# An antibody Fv against a carboxypeptidase regulatory-like domain-containing protein

The target is a carboxypeptidase regulatory-like domain-containing protein from a Vulcanimicrobiota bacterium: MKLWGLAILLLLGSLGANGGCSDPTHIGVQDYGSVTGRVIDAKTNRPINTATVSVGTTVTATTDTLGAFTLGNVPAGDQPVTVSAAGYVTQTVEAKVSKGQTTQMDYIKLTPSS

The starting Fv, with its heavy (HC) and light (LC) chains each numbered sequentially, is: VH: QVQLQESGPGLVKPSETLSLTCTVSGGSISGRRYFWGWIRQPPGKGLEWIGSIDQYRLPEYNPSLKSRVTISVDTSKNQFSLKMNSMTAADTAVYYCARIRILSDSSSGPLLYSYIDYWGQGTLVTVSS VL: QSALTQPPSVSGAPGQRVAISCTGSSANIGGGYPVHWYQQLPRTAPKLLIYGNSNRPSGVPDRFSGSQSGTSASLVITGLQPEDEADYFCQSNYNSPFYSVFGTGTKVTVL

Predicted starting complex, target first:
């Protein structure tokens, strides 16, 4: 979530007091973007197939044999991206999602759980 | 079979941006088995990998060039492109586009690797004032 | 920086055998990444010659062979022909399958 300066005067007061930032003029429409990336084993740098990548409970994808994923319909803003796979420690990495754009994340490195 | 053809300017002034396009014919750029890459060769010297991009539009860049390189895909034109900012005389080279195949060698375990199965003809880019 | 090392040149008479070494490290060839070879005839683009250490694509004569051991690889040309006079480059991966690294190149001269 980005906070705007005093030059955007209405937003400054709301953001400071509220703690949960949303555009108060936004009625019934959520802005969305996409997130792409690649999931690899932190030790070997090999791609992780069939890892689950999610934002919340409703936006989900799985990685392919090259560790690649695409999440569509991700709400705009700072979104926690959770990545899990069998035999690996689950990791959450923040993505900054902009309306109508695709955000490419750095490699998401998962550590083997044993 | 698959053919790759570079297009773009042959002469670039220092500090300007190089923009090259590779047109792919005889095959689709949207296939899952291939990456699409750029390699350069300064006159009389060896080959340097610049970067590549896959069907998910996930670029991979040579770390030494990453800050000034962008590789992109236009699937509607079956093309991919290279932009390189802040060109200097050291960037004078023949620039090749390439099709890169990624495979697994199951005999050594499930290690992925990549090689270039088709090269473009190359285009000389001279950086001169 | 992570270039694979090749001799700058090798030479042989027609009919002879020449070998080109390609030396890497544990981050590339020694990490299990196969070696690939490209032939670059004068004033032309490189062409795939050998992939996956030892596989010849269709159209490559069987006098070209490749092998790998430890952190090194070798391209061997038997029955050397005048048309084999070219630059030869090895290639592998560095730390991931998505990062390519090339050898320094070897000029083969046919005497």
């Amino acid at each position: 979530m980005k906070l705007w300066g005093l030059a955007i005067l209405l937003l400054l007061g709301s953001l400071g007091a509220n703690g949960g930032c949303s555009d108060p003029t936004h009625i019934g429409v959520q802005d969305y973007g996409s997130v792409t990336g690649r999931v690899i084993d932190a030790k070997t740098n090999r791609p992780i197939n069939t890892a689950t990548v999610s934002v919340g409970t409703t936006v989900t994808a799985t990685t392919d044999t090259l560790g690649a994923f695409t999440l569509g319909n991700v709400p705009a803003g700072d979104q926690p991206v959770t990545v899990s796979a069998a035999g690996y420690v689950t990791q959450t990495v923040e993505a900054k999602v902009s309306k109508g754009q695709t955000t490419q994340m750095d490699y998401i490195k998962l550590t083997p759980s044993s | 079979q698959v053919q790759l053809q570079e297009s773009g300017p042959g002469l670039v002034k220092p500090s300007e941006t190089l923009s090259l396009t590779c047109t792919v014919s005889g095959g689709s750029i949207s296939g899952r088995r291939y990456f699409w890459g750029w390699i350069r060769q300064p006159p009389g010297k060896g080959l340097e990998w610049i970067g590549s991009i896959d069907q998910y539009r996930l670029p991979e860049y040579n770390p030494s060039l990453k800050s000034r390189v962008t590789i992109s895909v236009d699937t509607s034109k079956n093309q991919f492109s290279l932009k390189m900012n802040s060109m200097t005389a050291a960037d004078t080279a023949v620039y090749y586009c390439a099709r890169i195949r990624i495979l697994s060698d199951s005999s050594s375990g499930p290690l992925l690797y990549s090689y270039i199965d088709y090269w473009g003809q190359g285009t000389l880019v001279t950086v001169s004032s | 920086q992570s270039a694979l090392t090749q001799p700058p040149s090798v030479s042989g008479a027609p009919g002879q055998r020449v070998a080109i070494s390609c030396t890497g490290s544990s981050a590339n060839i020694g990490g299990g990444y196969p070696v690939h070879w490209y032939q670059q005839l004068p004033r032309t683009a490189p062409k795939l010659l050998i992939y996956g250490n030892s596989n010849r694509p269709s159209g490559v004569p069987d006098r070209f062979s490749g092998s790998q051991s430890g952190t090194s690889a070798s391209l061997v040309i038997t029955g050397l022909q005048p048309e084999d006079e070219a630059d030869y480059f090895c290639q592998s991966n560095y730390n991931s399958p998505f990062y390519s690294v090339f050898g320094t190149g070897t000029k083969v001269t046919v005497l």

All structures and binding effects described here are computed, and however plausible, none has been measured.

## The CDR-H2 and CDR-L3 loops

Changing HC Tyr56 to Arg in CDR-H2 leaves computed binding about level. The tyrosine hydrogen-bonds to target Asp64 and rests against Ala68. Arginine keeps the Ala68 contact and forms a salt bridge with Asp64, apparently an even trade here. The starting design remains the parent sequence, the best so far.

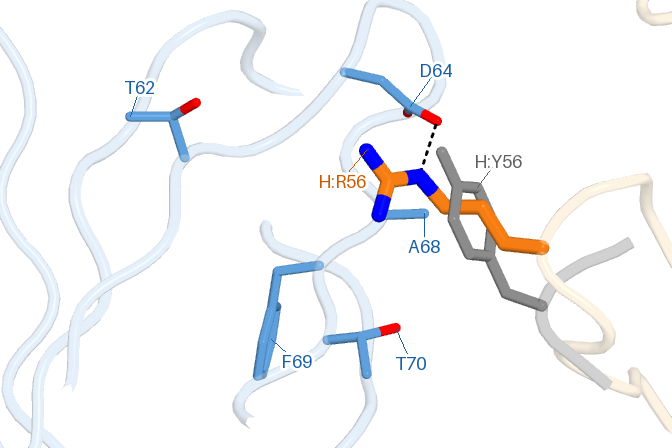
HC Tyr56 to Arg near target Asp64 and Ala68, with the old side chain gray, the new one orange and target residues blue. Each close-up shows one of several predicted models, with close polar atoms joined by dashes; the discussion ignores those that don't recur across predictions.

For LC Pro97 to Asn in CDR-L3, the predicted effect is negative. The proline only grazes target Asn45, yet without it the complex cannot be modelled reliably. Proline restricts the backbone, so it may help shape the loop, and it stays.

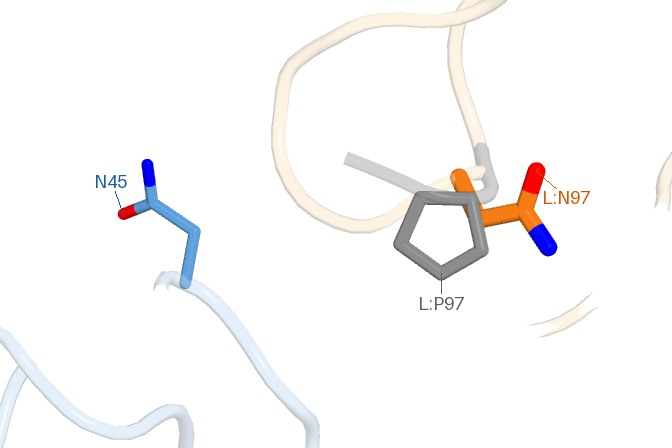
LC Pro97 to Asn beside target Asn45.

A variant combining LC Ser96 to Thr with LC Tyr99 to Glu ranks higher and becomes the parent sequence. Neither original residue holds a steady contact. Threonine, one methyl group larger than serine, lies against target Asn45 and Tyr107, while the glutamate just reaches Tyr107. Either edit could contribute.

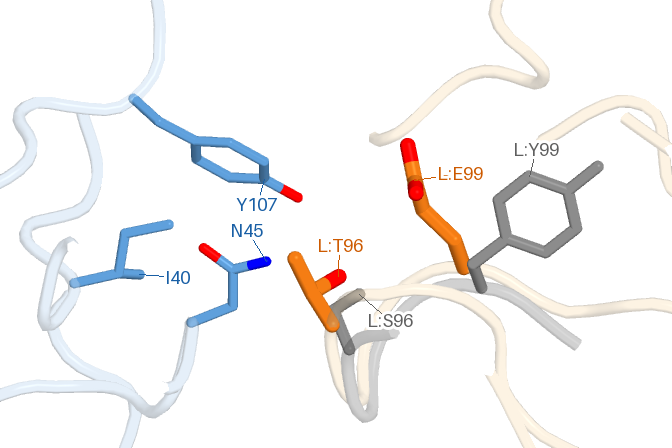
LC Ser96 to Thr and Tyr99 to Glu, with target Ile40, Asn45 and Tyr107.

HC Leu58 to Gln with HC Pro59 to Lys makes little difference to predicted binding, and neither is kept. Glutamine loses leucine's contact with target Ala68 but hydrogen-bonds to Thr36 and the Gly37 backbone. Lysine retains proline's backbone hydrogen bond to target Gln104 without its packing. The polar gains may merely offset the lost contacts.

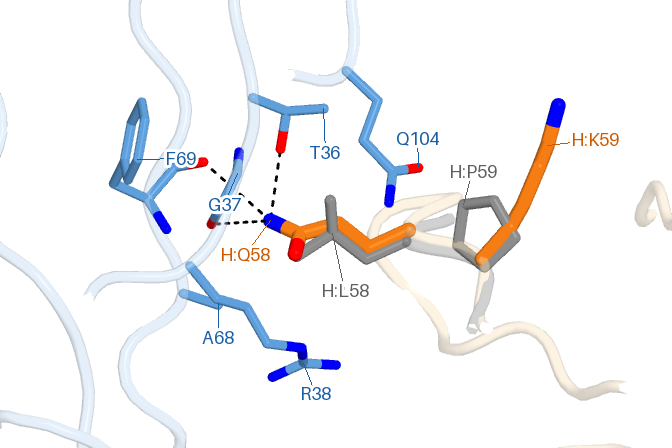
HC Leu58 to Gln and Pro59 to Lys, with target Thr36, Gly37, Ala68 and Gln104.

## Around target Arg38, Asp64 and Leu66

The calculation is likewise indifferent to HC Asp54 to Glu paired with HC Leu112 to Tyr, so the parent sequence stands. The longer acid preserves the salt bridge to target Arg38. In CDR-H3, tyrosine covers target Pro47 and Leu66 as leucine does and also reaches Thr65, suggesting room for a larger side chain.

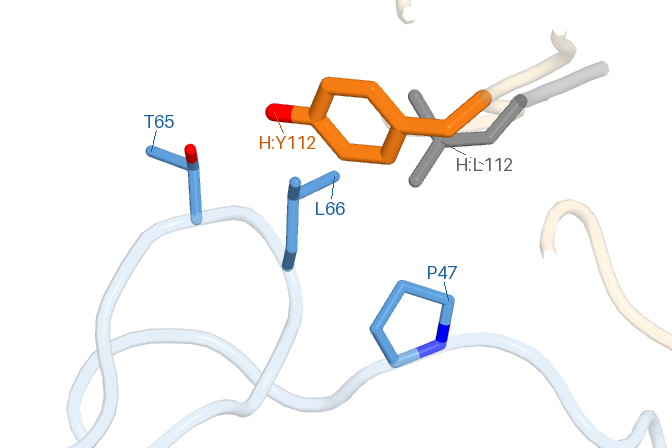
HC Leu112 to Tyr against target Pro47, Thr65 and Leu66.

When HC Tyr56 to Arg is made on the parent sequence carrying LC Thr96 and Glu99, computed binding goes up, and the edit is carried forward. A salt bridge again replaces the hydrogen bond to target Asp64, and LC Tyr33 gains a hydrogen bond and packing with target Arg46. Complementary charge plausibly helps, but the same bridge brought no benefit earlier, so its value seems to depend on the surrounding sequence.

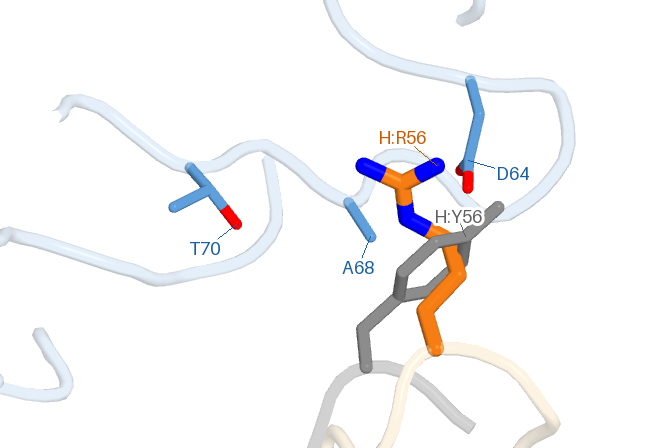
HC Tyr56 to Arg, with target Asp64, Ala68 and Thr70.

The pairing of HC Leu112 to Met and LC Phe98 to Ile is strongly disfavored by the calculation and is dropped. No dependable binding geometry emerges. In the parent sequence, Leu112 only brushes target Arg46, whereas the Phe98 ring spans target Arg38, Pro47, Leu66 and Tyr107. Losing that broad surface is the likelier cause, although the edits are not separated.

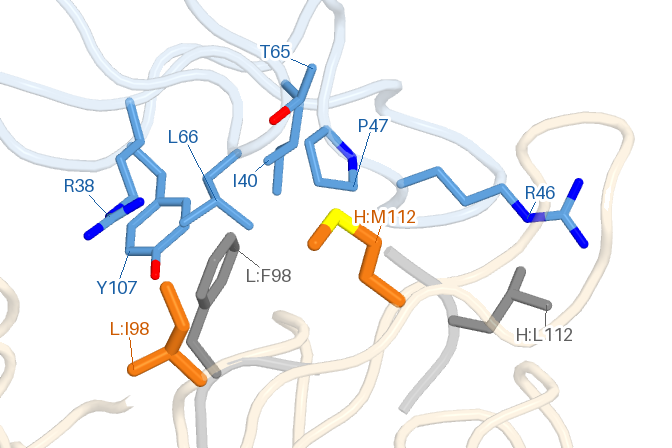
LC Phe98 to Ile and HC Leu112 to Met, with target Arg38, Arg46, Pro47, Leu66 and Tyr107.

With HC Leu58 to Ile and HC Pro59 to Ser, computed binding goes up sharply, giving a new parent sequence. Isoleucine still covers target Thr36, Gly37, Arg38 and Ala68, though it gives up the Gln104 contact and a backbone hydrogen bond to Arg38. Serine keeps the backbone hydrogen bond to Gln104 and adds another through its hydroxyl.

Elsewhere, HC Arg56 gains a hydrogen bond to target Thr70, LC Thr96 gains one to target Tyr107, and HC Phe35 meets target Arg38. The two edits may together seat the Fv better against the target's strands.

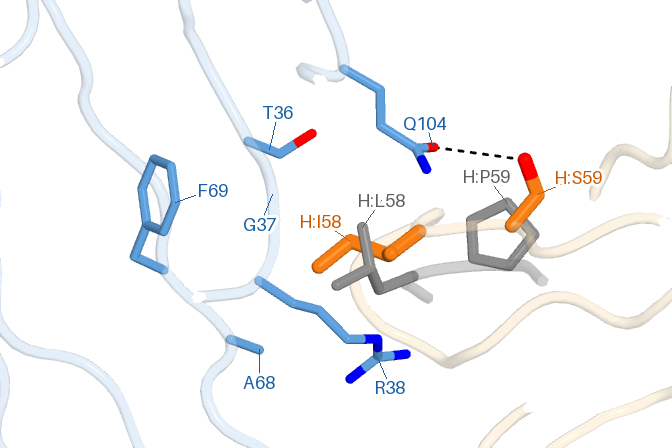
HC Leu58 to Ile and Pro59 to Ser, with target Thr36, Gly37, Arg38, Ala68 and Gln104.

HC Phe35 to Leu in CDR-H1 ranks about equal and is not retained. The ring contacts target Arg38 and Leu66, while leucine scarcely reaches Arg38. New contacts elsewhere, including a hydrogen bond from HC Arg33 to target Thr65, may compensate.

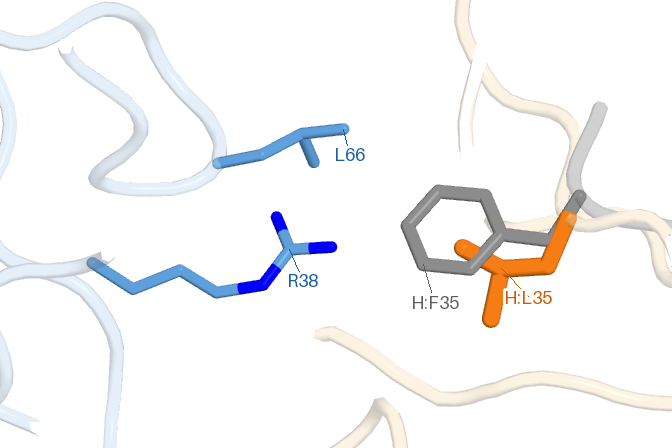
HC Phe35 to Leu beside target Arg38 and Leu66.

The variant with HC Arg56 to His and HC Glu60 to Met ranks lower and is set aside. Histidine, shorter and mostly uncharged, loses the salt bridge to target Asp64 and the hydrogen bond to Thr70. Methionine forfeits glutamate's salt bridge to target Arg38 and hydrogen bond to Tyr107. Removing two charge pairs probably explains the decline, though their shares are unknown.

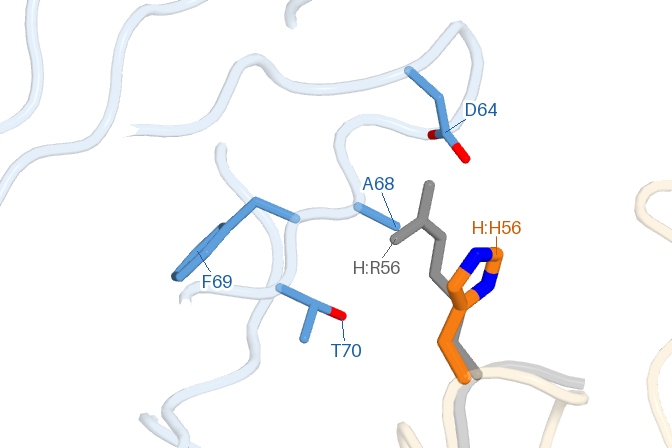
HC Arg56 to His, with target Asp64, Ala68 and Thr70.

## The light chain against target Asn45, Arg46 and Tyr107

LC Gly31 to Ser in CDR-L1, together with LC Asn95 to Leu, has a roughly neutral predicted effect and is not adopted. Serine preserves the backbone hydrogen bond to target Arg46. Leucine loses the one from Asn95 to target Asn45 and only skims Thr44 and Asn45, so that bond appears dispensable.

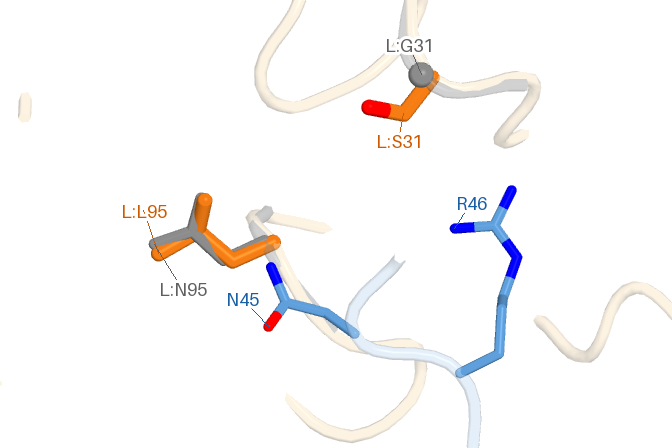
LC Asn95 to Leu and Gly31 to Ser, with target Asn45 and Arg46.

Computed binding goes down for LC Asn95 to Tyr with LC Glu99 to Gly, and both are discarded. Tyrosine also loses the bond to target Asn45 and makes only glancing contacts. Glycine removes the hydrogen bond that Glu99 now makes to target Tyr107. Since position 95 tolerates leucine, the missing glutamate is the stronger suspect, although tyrosine's bulk could also matter.

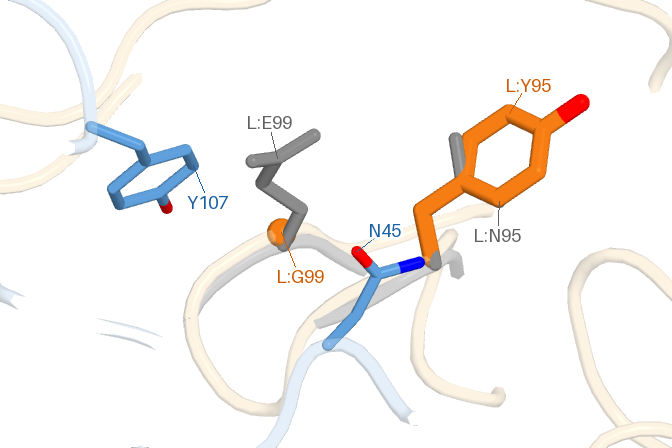
LC Asn95 to Tyr and Glu99 to Gly, with target Asn45 and Tyr107.

For HC Ser59 to Thr combined with LC Phe98 to Asp, the predicted effect is strongly negative, and the parent sequence is unchanged. The complex has no trustworthy model. Threonine retains a hydroxyl that might serve target Gln104, but aspartate puts a small, charged group where the ring covers target Pro47 and Leu66. This again points to position 98 without isolating it.

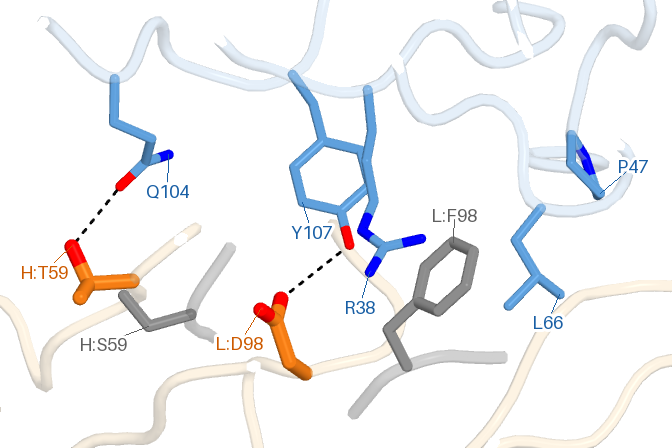
LC Phe98 to Asp and HC Ser59 to Thr, with target Arg38, Pro47, Leu66, Gln104 and Tyr107.

Reverting LC Glu99 to Tyr is disfavored by the calculation, so glutamate stays. Tyrosine finds no lasting contact, and the hydrogen bond to target Tyr107 disappears. LC Thr96 also loses its hydrogen bond to Tyr107, and LC Phe98 its packing there. This single edit suggests that Glu99 helps organize CDR-L3 around that target residue.

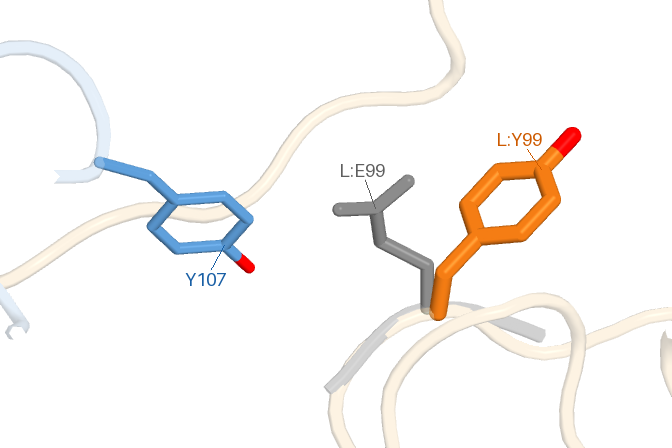
LC Glu99 to Tyr beside target Tyr107.

HC Pro110 to Arg with LC Phe98 to Tyr leaves computed binding essentially unchanged, and the variant is not kept. In CDR-H3, arginine exchanges proline's faint contact with target Arg46 for a hydrogen bond and packing with Asn49. Tyrosine keeps target Arg38 and Tyr107, trades Pro47 for Ile40 and hydrogen-bonds to the Leu66 backbone. Retaining an aromatic ring may be why this variant holds up.

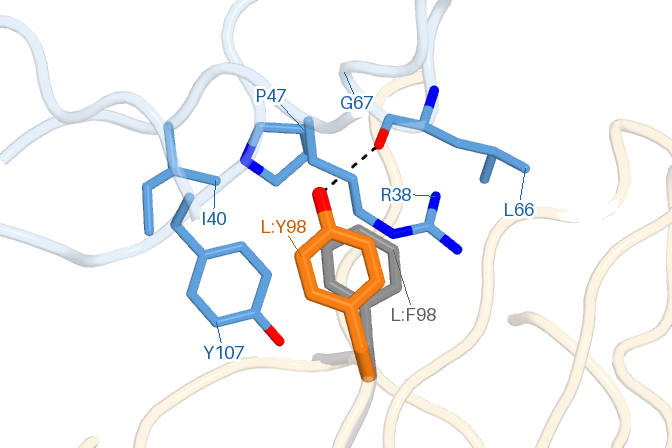
LC Phe98 to Tyr, with target Arg38, Ile40, Pro47, Leu66 and Tyr107.

## The interface as a whole

The best design carries HC Arg56, Ile58 and Ser59 with LC Thr96 and Glu99. It ranks far higher than the starting Fv, and its interface is predicted with confidence: VH: QVQLQESGPGLVKPSETLSLTCTVSGGSISGRRYFWGWIRQPPGKGLEWIGSIDQRRISEYNPSLKSRVTISVDTSKNQFSLKMNSMTAADTAVYYCARIRILSDSSSGPLLYSYIDYWGQGTLVTVSS VL: QSALTQPPSVSGAPGQRVAISCTGSSANIGGGYPVHWYQQLPRTAPKLLIYGNSNRPSGVPDRFSGSQSGTSASLVITGLQPEDEADYFCQSNYNTPFESVFGTGTKVTVL

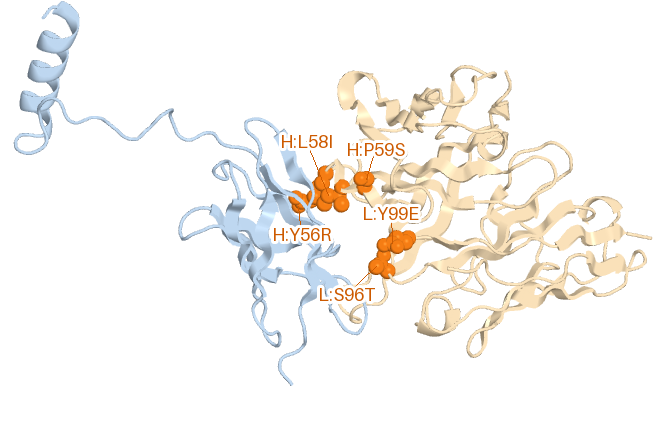
The final complex, with the target pale blue, the binder pale orange and side chains that differ from the start as orange spheres.

Along the target's strands, the predictions favor complementary charges, with acids at HC 54 and 60 facing Arg38 and arginine at HC 56 facing Asp64. They also favor the pairing of a branched hydrophobic residue at HC 58, over target Thr36 to Arg38, with serine at HC 59 bonding to target Gln104.

In CDR-L3, they favor an aromatic ring at LC 98 between target Arg38 and Tyr107, proline at LC 97, and threonine at LC 96 and glutamate at LC 99 as hydrogen-bond partners for Tyr107. HC 35 and 112 and LC 31 and 95 appear more permissive. The changes to avoid, several seen only in paired edits, are removing the LC 98 ring, replacing LC Pro97 or Glu99, and stripping the charges from HC 56 and 60 together.